# Substitutions in a nanobody against Killer protein

The starting design is a 116-residue nanobody modelled against Killer protein from Enterobacteriaceae, with all three CDR loops gathered around the target's N-terminal region.

Target sequence: MIMNFRHKGLRDLFLLGKTSGVIPTQVKRLRHRLAVIDAACCLADIDMPGYRLHPLSGDRDGIWAISVSGNWRITFEFVNGDAYILDYEDYH

Starting design: QLQLVESGGGLVQAGGSMRLSCAASGTIDEYVMGWHRQAPGKQRELVAKIGRVNTYYDDSVKGRFTISRDNTKNTVYLQMNSLKVEDTAVYYCAAQEMSGDFPRYWGQGTQVTVSS

Co-folded model of the target and the binder:
């Protein structure tokens, strides 16, 4: 279950259906990925084709990432079936 | 600041049913709502929680308890069926804000006593 967000636009999309805080062409992908993360009981439930689920390393240890489009990713912590501190990032 | 008030607790025989309600003083749309319980001499434990659409249940209550929410009434429910003596506890409503500093709010609790 998604417990909280760092990224306000992603939060507003998930909770309120507002699209103004995210890239319009990514809205459908974001909604689907958020639904998968919210329904997940374990990390394997998020390991969908094309998501490229992977852990981050170094100073970002304990954080997971999935691809949205291009270099854009959703990042989150995942503990006991719950997702925390969801963020939306463009990796260059 | 969100205030939570539980109601619906009381005495019930084992095998019986009871419904708890939690009335919030404001909008709950942006909260993960939950029910916790504390038996005498034990730590408070999560019983069930409900997000925007998905729910979680502790294994000890799965299949017997159902959490639901009515955001138009700012109210959360816990339907408890097939009650057991070990379900005896004070039941607390909780609200976890999904943004900012993630504050958590608690109700005062309602006693549920299951007799054999």
């Amino acid at each position: 279950m998604i417990m909280n967000f760092r990224h306000k636009g992603l939060r507003d999309l998930f909770l309120l259906g507002k699209t103004s805080g995210v890239i319009p062409t990514q809205v459908k992908r974001l909604r689907h990925r958020l639904a998968v993360i919210d329904a997940a009981c374990c990390l394997a439930d998020i390991d969908m084709p094309g998501y490229r689920l992977h852990p981050l390393s170094g100073d970002r240890d304990g954080i997971w990432a999935i691809s949205v489009s291009g270099n854009w990713r959703i990042t989150f912590e995942f503990v006991n079936g719950d997702a925390y501190i969801l963020d939306y990032e463009d990796y260059h | 600041q969100l205030q939570l008030v539980e109601s619906g607790g009381g005495l019930v025989q084992a095998g019986g049913s009871m419904r708890l309600s939690c009335a919030a003083s404001g909008t709950i749309d942006e909260y993960v709502m939950g029910w916790h319980r504390q038996a005498p001499g034990k730590q408070r434990e999560l019983v069930a929680k409900i997000g925007r659409v998905n729910t979680y249940y502790d294994d000890s209550v799965k299949g017997r308890f159902t959490i639901s929410r009515d955001n138009t009434k700012n109210t959360v429910y816990l339907q408890m069926n097939s009650l057991k003596v070990e379900d005896t506890a004070v039941y607390y409503c909780a609200a976890q804000e999904m943004s900012g500093d993630f504050p958590r709010y608690w109700g005062q609790g309602t006693q549920v006593t299951v007799s054999s």

Numbering is sequential along each chain, with no antibody scheme. In CDR1, Glu30 forms a salt bridge with target Arg11, and Val32 rests on target Met3. In CDR2, Lys49 pairs with target Asp82, Arg52 lies against the target's helical Phe14 and Leu15, and Asn54 hydrogen-bonds to target Asp38. In CDR3, Met98 makes a backbone hydrogen bond with target Phe5, while Ser99 and Phe102 meet target Arg11 and Asn4, respectively.

All structures and outcomes here are computed predictions, unverified by experiment. Each variant is built on the baseline, the best design so far.

## 1. Val32Ile

Problem: Is predicted binding tighter, looser or the same with Val32Ile?

Solution: Much looser. Val32 sits against target Met3, and with isoleucine the model finds no reliable placement for the binder. Only a methylene group is added, which suggests there is little spare room.

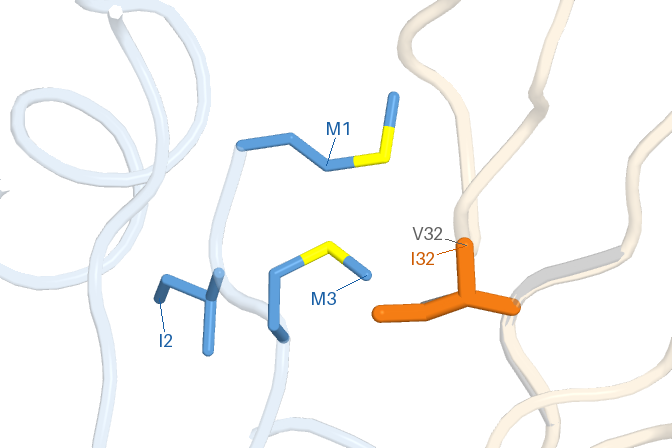
Val32Ile is overlaid on the earlier pose, with the old side chain gray, the new one orange, and target Met1, Ile2 and Met3 blue. Throughout, dashed lines are the polar contacts of just the one model drawn; some don't hold up in repeat predictions, and the text doesn't count them.

## 2. Arg52Trp

Problem: Were the binder to carry Arg52Trp, how would it fare against the baseline?

Solution: Likely far worse. Arg52 lies along target Phe14 and Leu15 and hydrogen-bonds to the Phe14 backbone. The variant has no convincing bound arrangement, perhaps because a broad, rigid indole cannot follow arginine's path along the helix.

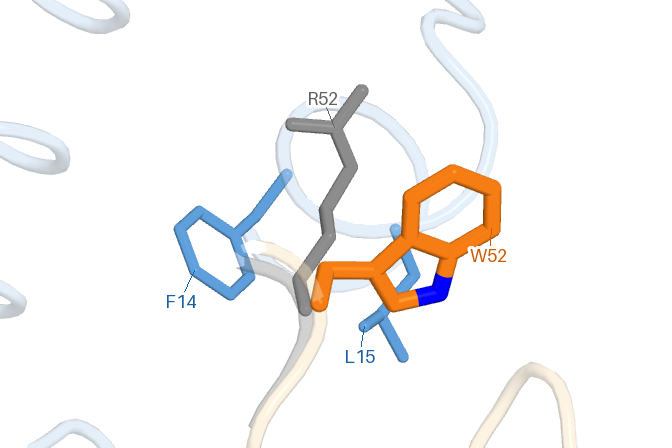
Arg52Trp is overlaid on the earlier pose beside target Phe14 and Leu15.

## 3. Arg52Lys

Problem: Is predicted affinity lower or higher after Arg52Lys?

Solution: Neither; it is essentially the same, and Arg52 stays. Lysine still covers target Phe14 and Leu15, while the hydrogen bond moves from the backbone of Phe14 to that of Leu15. Either long, positively charged side chain seems able to do this job.

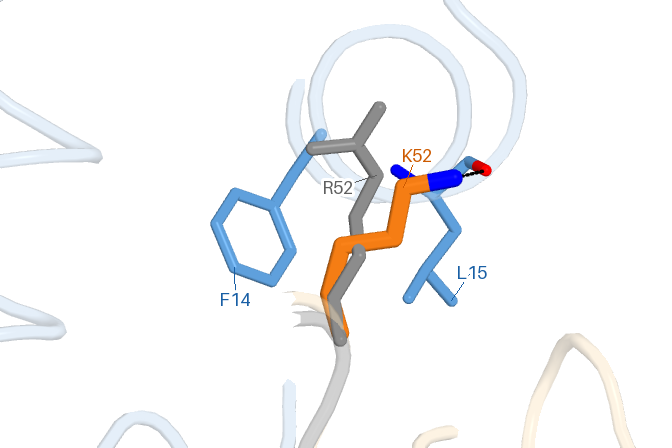
Arg52Lys is shown with target Phe14 and Leu15.

## 4. Asn54Glu + Phe102Ser

Problem: How does Asn54Glu + Phe102Ser compare with the baseline?

Solution: It probably underperforms by a wide margin. Asn54 hydrogen-bonds to target Asp38 and Phe102 leans on target Asn4, whereas the variant cannot be placed with confidence. Glutamate may repel Asp38, and serine gives up an aromatic packing surface, but the two effects cannot be separated here.

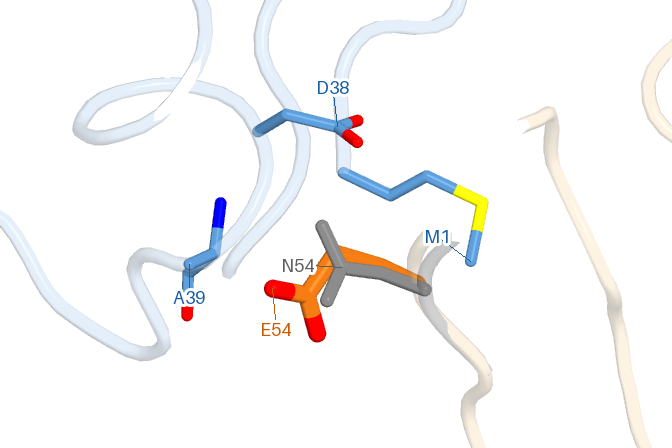
Asn54Glu is overlaid on the earlier pose near target Met1, Asp38 and Ala39.

## 5. Tyr56Lys

Problem: What is the call on Tyr56Lys: keep, cut or indifferent?

Solution: Keep; predicted binding improves, and this becomes the baseline. Tyr56, in CDR2, only grazes target Met1. Lysine forms a salt bridge with target Asp82 and hydrogen-bonds to the backbone of target Asn80 and Gly81. An amine suits this cluster of oxygens, apparently outweighing the loss of binder Asn54's bond to the target Asp38 backbone.

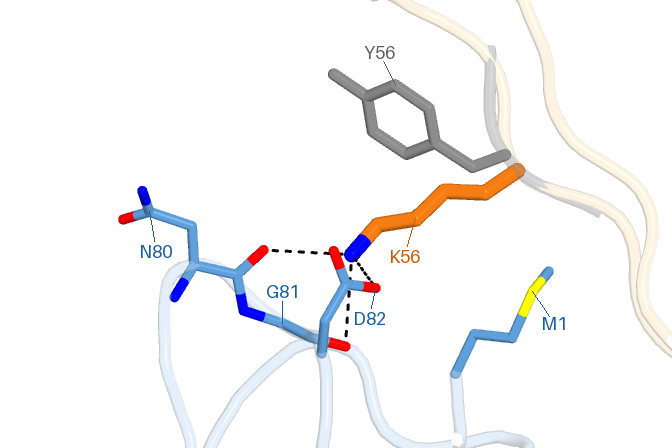
Tyr56Lys is shown with target Met1, Asn80, Gly81 and Asp82.

## 6. Ser99Gly

Problem: Should Ser99Gly be avoided?

Solution: Yes, predicted binding drops sharply. In this baseline Ser99 only brushes target Asn4, Phe5 and Arg11, and glycine's contacts are also faint. However, neighbouring binder Met98 loses its packing against target Ile2 and Phe14. Glycine's backbone freedom may loosen CDR3.

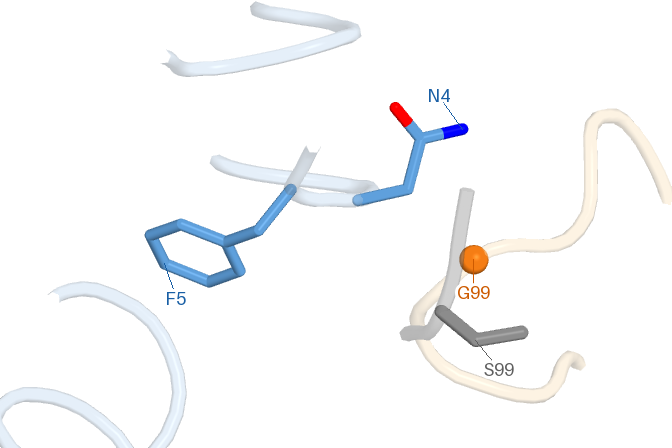
Ser99Gly is shown with target Asn4 and Phe5.

## 7. Asp29Ile + Gly100Tyr

Problem: Does Asp29Ile + Gly100Tyr make modelled binding tighter, looser or the same?

Solution: Tighter, and both substitutions carry forward. Tyr100 retains glycine's backbone hydrogen bond with target Phe5 and adds packing against target Arg6, a good partner for an aromatic ring. In CDR1, Asp29 has no steady contact, while Ile29 just reaches target Leu15. Either substitution, or both, could supply the gain.

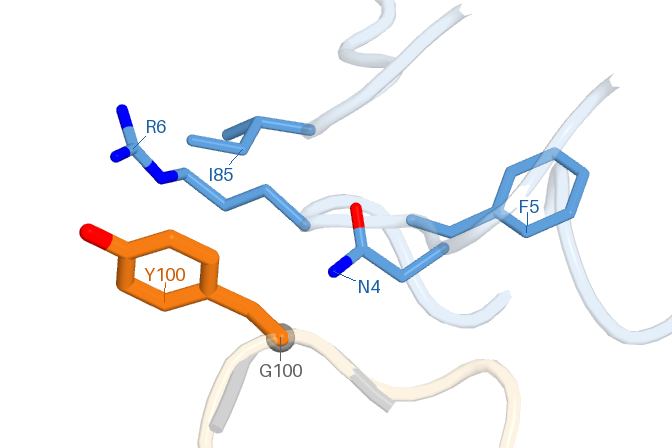
Gly100Tyr is shown with target Asn4, Phe5, Arg6 and Ile85.

## 8. Asp101Asn

Problem: How would a binder carrying Asp101Asn fare relative to the baseline?

Solution: Likely far worse. Asp101 has no lasting contact with the target, and asparagine gains a hydrogen bond to target Asn4. Yet binder Tyr100 loses its backbone bond to target Phe5, and binder Met98 comes off target Ile2 and Phe14. The aspartate may support a CDR3 shape worth more than the new bond.

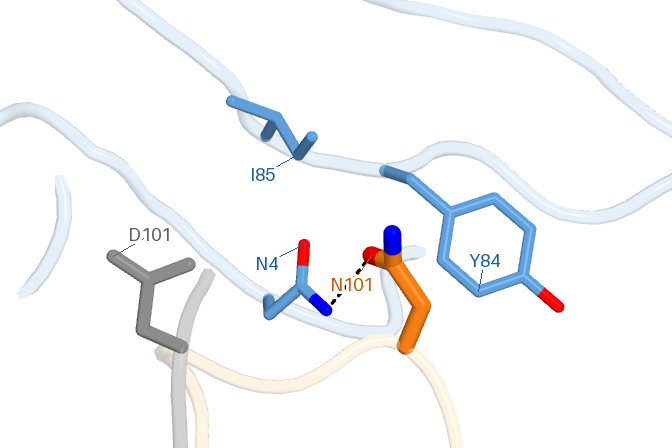
Asp101Asn is shown near target Asn4, Tyr84 and Ile85, with the old binder overlaid on the new pose.

## 9. Glu97Gln

Problem: Does Glu97Gln leave predicted affinity lower or higher?

Solution: Higher, so Gln97 joins the baseline. The salt bridge from Glu97 to target Arg11 disappears, and glutamine only skims target Met3 and Asn4. Elsewhere in CDR3, Ser99 gains a backbone hydrogen bond to target Asn4, and Phe102 settles against target Met3 and Asn4. Glutamine may let the loop seat better while preserving glutamate's length and shape.

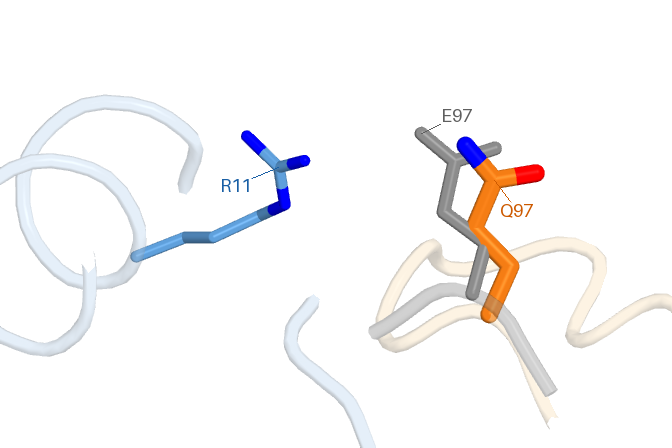
Glu97Gln is shown with target Arg11.

## 10. Val32Tyr

Problem: How does Val32Tyr measure up to the baseline?

Solution: It probably falls far short. Valine fits against target Met3, but tyrosine leaves the model without a trustworthy complex. As with isoleucine, crowding is a plausible cause, here from a much larger side chain.

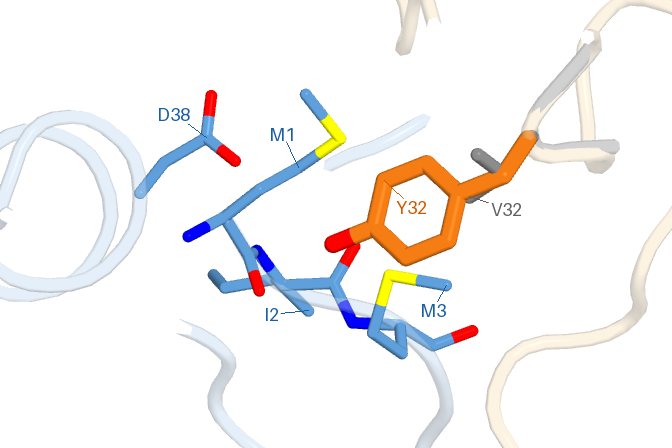
Val32Tyr is overlaid on the earlier pose near target Met1, Ile2, Met3 and Asp38.

## 11. Arg52Ile

Problem: Is Arg52Ile one to keep, cut or treat with indifference?

Solution: Cut; predicted binding worsens. Isoleucine still contacts target Phe14 and Leu15, but its side chain cannot hydrogen-bond to their backbone. Binder Ile29, Met98 and Ser99 also lose contacts. Since lysine is tolerated, this site seems to favor a flexible chain with a charged donor at its tip.

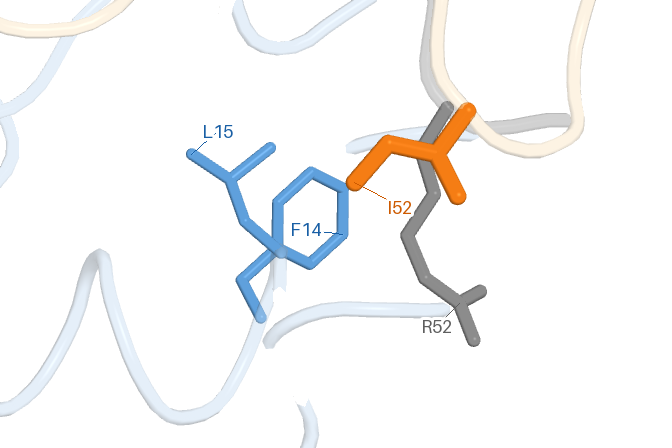
Arg52Ile is shown with target Phe14 and Leu15.

## 12. Gly51Gln + Thr55Ser

Problem: Should Gly51Gln + Thr55Ser be avoided?

Solution: Yes, binding is expected to drop. Gly51 and Thr55, in CDR2, hardly reach target Met1, and the same holds for Ser55. Gln51 presses against target Met1 and Phe14 and hydrogen-bonds to target Asp38 and the Ile2 backbone. Meanwhile binder Arg52 loses its packing with target Phe14, and binder Ser99 and Phe102 lose contacts. The added bulk may displace them, though the serine could also contribute.

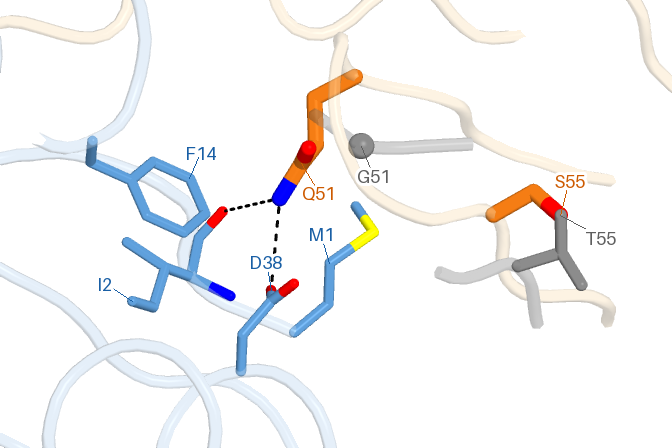
Gly51Gln + Thr55Ser is shown with target Met1, Ile2, Phe14 and Asp38.

## 13. Met98Pro

Problem: What is the verdict on Met98Pro: tighter, looser or unchanged predicted binding?

Solution: Much looser. Proline keeps the backbone bond with target Phe5 and the contact with target Leu15, but trades target Met3 for Arg11. Binder Gln96 picks up Met3, while binder Ile29, Ser99 and Phe102 lose contacts. The short, rigid ring probably lacks methionine's reach and alters the loop.

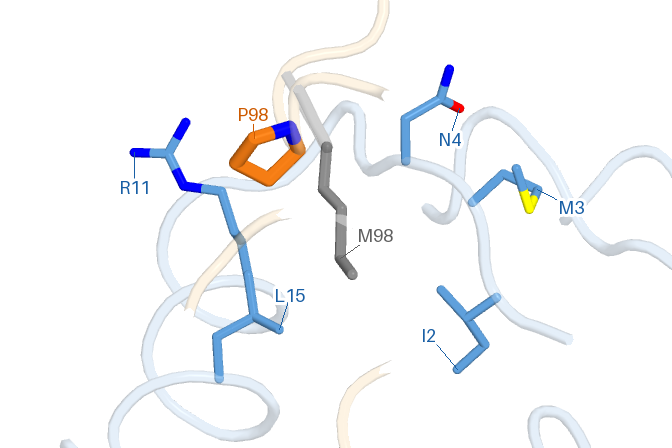
Met98Pro is shown with target Ile2, Met3, Asn4, Arg11 and Leu15.

## 14. Glu30Gln + Val32Ile

Problem: Were the binder to carry Glu30Gln + Val32Ile, how would it fare?

Solution: Likely far worse than the baseline. Neutral Gln30 gives up the salt bridge with target Arg11 and most of the contact with target Leu15. Ile32 reaches target Met1 as well as Met3, but binder Phe102 leaves target Met3 and Asn4. Val32Ile alone is very costly in the starting design, so the share due to Glu30Gln is unclear.

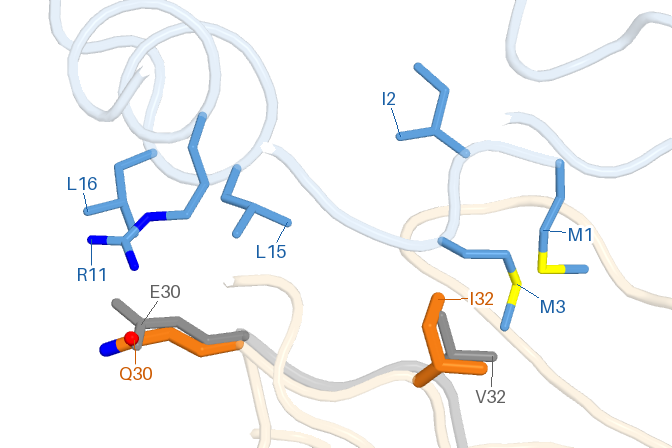
Glu30Gln + Val32Ile is shown with target Met1, Met3, Arg11 and Leu15.

## 15. Ser99Phe + Tyr100Trp

Problem: Is computed affinity lower or higher after Ser99Phe + Tyr100Trp?

Solution: Far lower. Phe99 lies against target Lys8 and Arg11 but lacks serine's backbone bond to target Asn4. Trp100 keeps the bond to target Phe5 and the contact with Arg6, exchanging packing against Ile85 for Phe5. Binder Phe102 loses target Met3, Asn4 and Tyr84. The larger rings may push CDR3 out of position, although neither is tested alone.

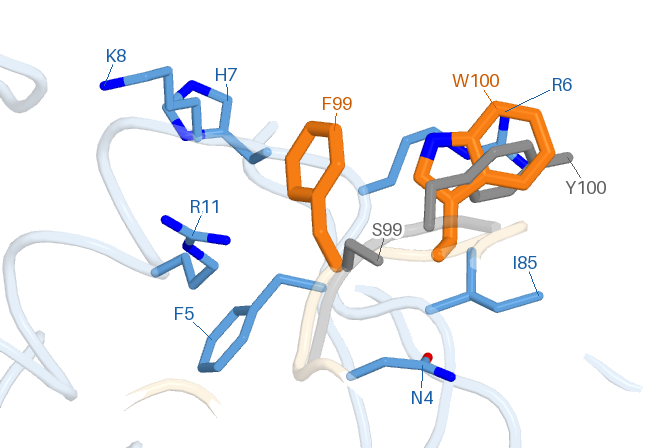
Ser99Phe + Tyr100Trp is shown with target Asn4, Phe5, Arg6, Lys8, Arg11 and Ile85.

## 16. Phe102Pro

Problem: How does Phe102Pro perform compared with the baseline?

Solution: It probably underperforms badly. Phenylalanine spans target Met3, Asn4 and Tyr84, whereas proline merely grazes Asn4. Binder Ser99 also loses its backbone bond to that residue. The aromatic ring appears to cover a surface that a small side chain cannot, and proline may also strain the loop.

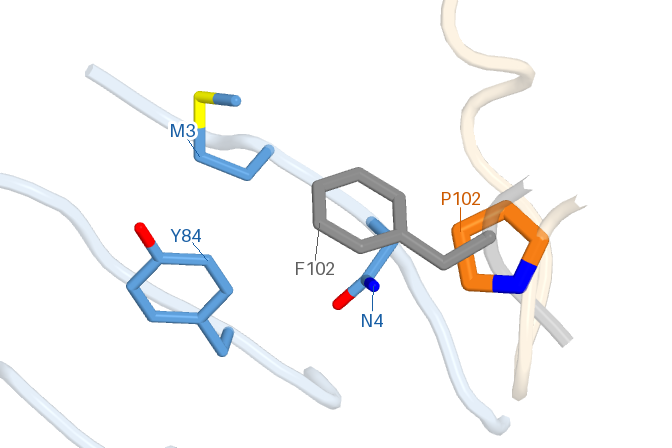
Phe102Pro is shown with target Met3, Asn4 and Tyr84.

## 17. Gln97Thr

Problem: Keep, cut or indifferent: which fits Gln97Thr?

Solution: Cut; modelled binding worsens greatly. Both residues only skim target Met3 and Asn4, so their direct contacts do not explain the result. Binder Ile29, Ser99 and Phe102 lose contacts, suggesting that short, branched threonine supports the loops less well than glutamine. Removing glutamate's charge is evidently not enough.

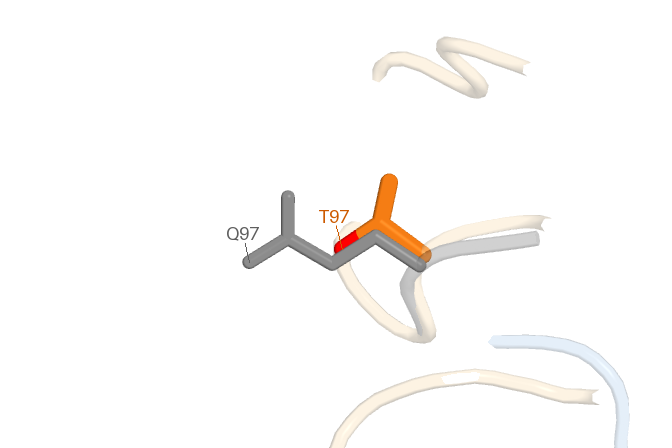
Gln97Thr is shown with no target residue close enough to draw.

## 18. Asn54Tyr

Problem: Is Asn54Tyr a substitution to avoid?

Solution: Yes, predicted binding falls steeply. Tyrosine spreads over target Met1, Asp38 and Ala39 but loses asparagine's hydrogen bond to Asp38. Binder Ile29 and Phe102 lose packing, and binder Ser99 bonds to target Arg11 instead of Asn4. A compact, neutral donor seems better suited to this acidic spot on the helix.

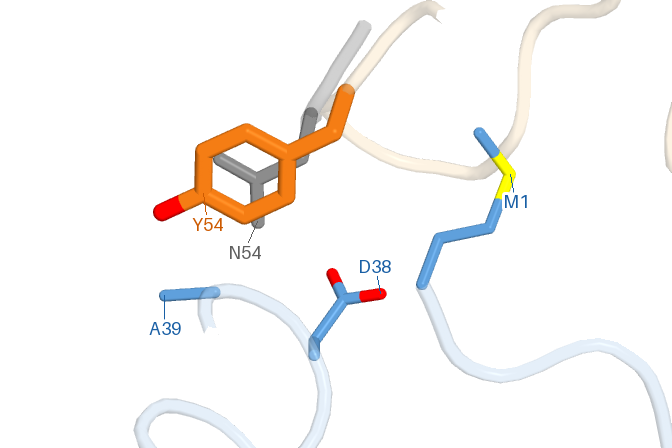
Asn54Tyr is shown with target Met1, Asp38 and Ala39.

## 19. Gly51Met

Problem: Is binding expected to be tighter, looser or the same with Gly51Met?

Solution: Much looser. Gly51 makes only glancing contact with target Met1, and with methionine no dependable binding mode emerges. Together with the Gln51 variant, this suggests that glycine leaves space the target needs for a close approach.

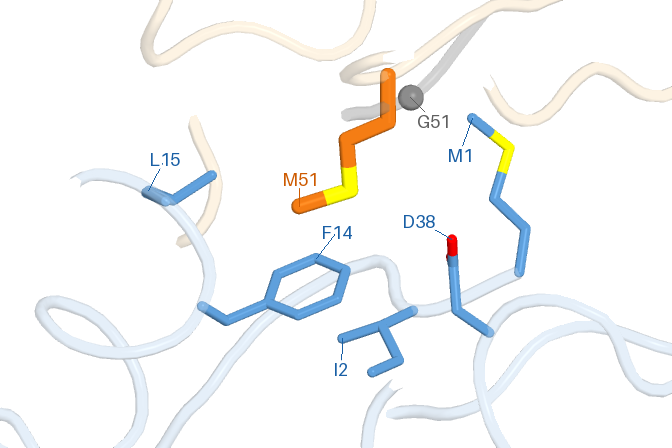
Gly51Met is overlaid on the earlier pose near target Met1, Ile2, Phe14, Leu15 and Asp38.

## The best design and what this target wants

The best design is variant 9, carrying Asp29Ile + Tyr56Lys + Glu97Gln + Gly100Tyr. It is predicted to bind far better than the start, with a confidently modelled interface.

Final design: QLQLVESGGGLVQAGGSMRLSCAASGTIIEYVMGWHRQAPGKQRELVAKIGRVNTKYDDSVKGRFTISRDNTKNTVYLQMNSLKVEDTAVYYCAAQQMSYDFPRYWGQGTQVTVSS

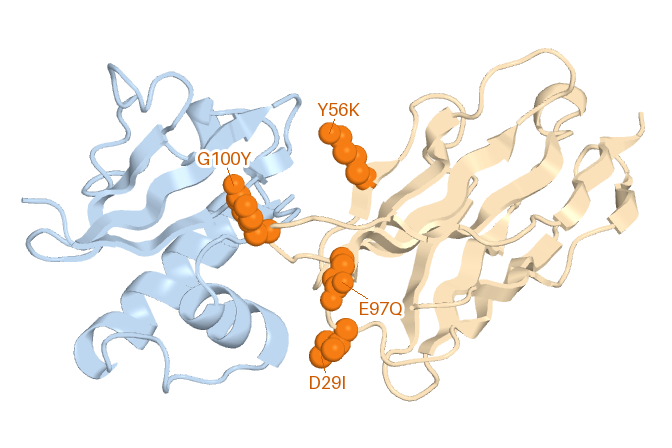
The final complex is shown with the target pale blue, the binder pale orange, and side chains that differ from the start as orange spheres.

The predictions favor a CDR3 that lies closely along the target's N-terminal loop. Binder Met98 and Tyr100 make backbone bonds with target Phe5, and binder Ser99 bonds to target Asn4. Packing comes from a flexible hydrophobic chain at binder position 98, against target Met3 and Leu15, and aromatic rings at 100 and 102. Binder Gln97, Ser99 and Asp101 appear to maintain this fit despite little side-chain contact.

In CDR2, the model favors lysine at 56 near the target's Asn80 loop, arginine or lysine at 52 beside target Phe14 and Leu15, and asparagine at 54 facing target Asp38. Binder Glu30 and Lys49 supply salt bridges to target Arg11 and Asp82, and binder Ile29 rests on target Leu16, though none of these is tested alone.

The predictions argue against enlarging binder Val32 or Gly51, placing bulky rings at 52 or 54, and introducing proline at 98 or 102 or glycine at 99. A new local contact is unlikely to pay if it unseats CDR3 from target Met3, Asn4 and Phe5.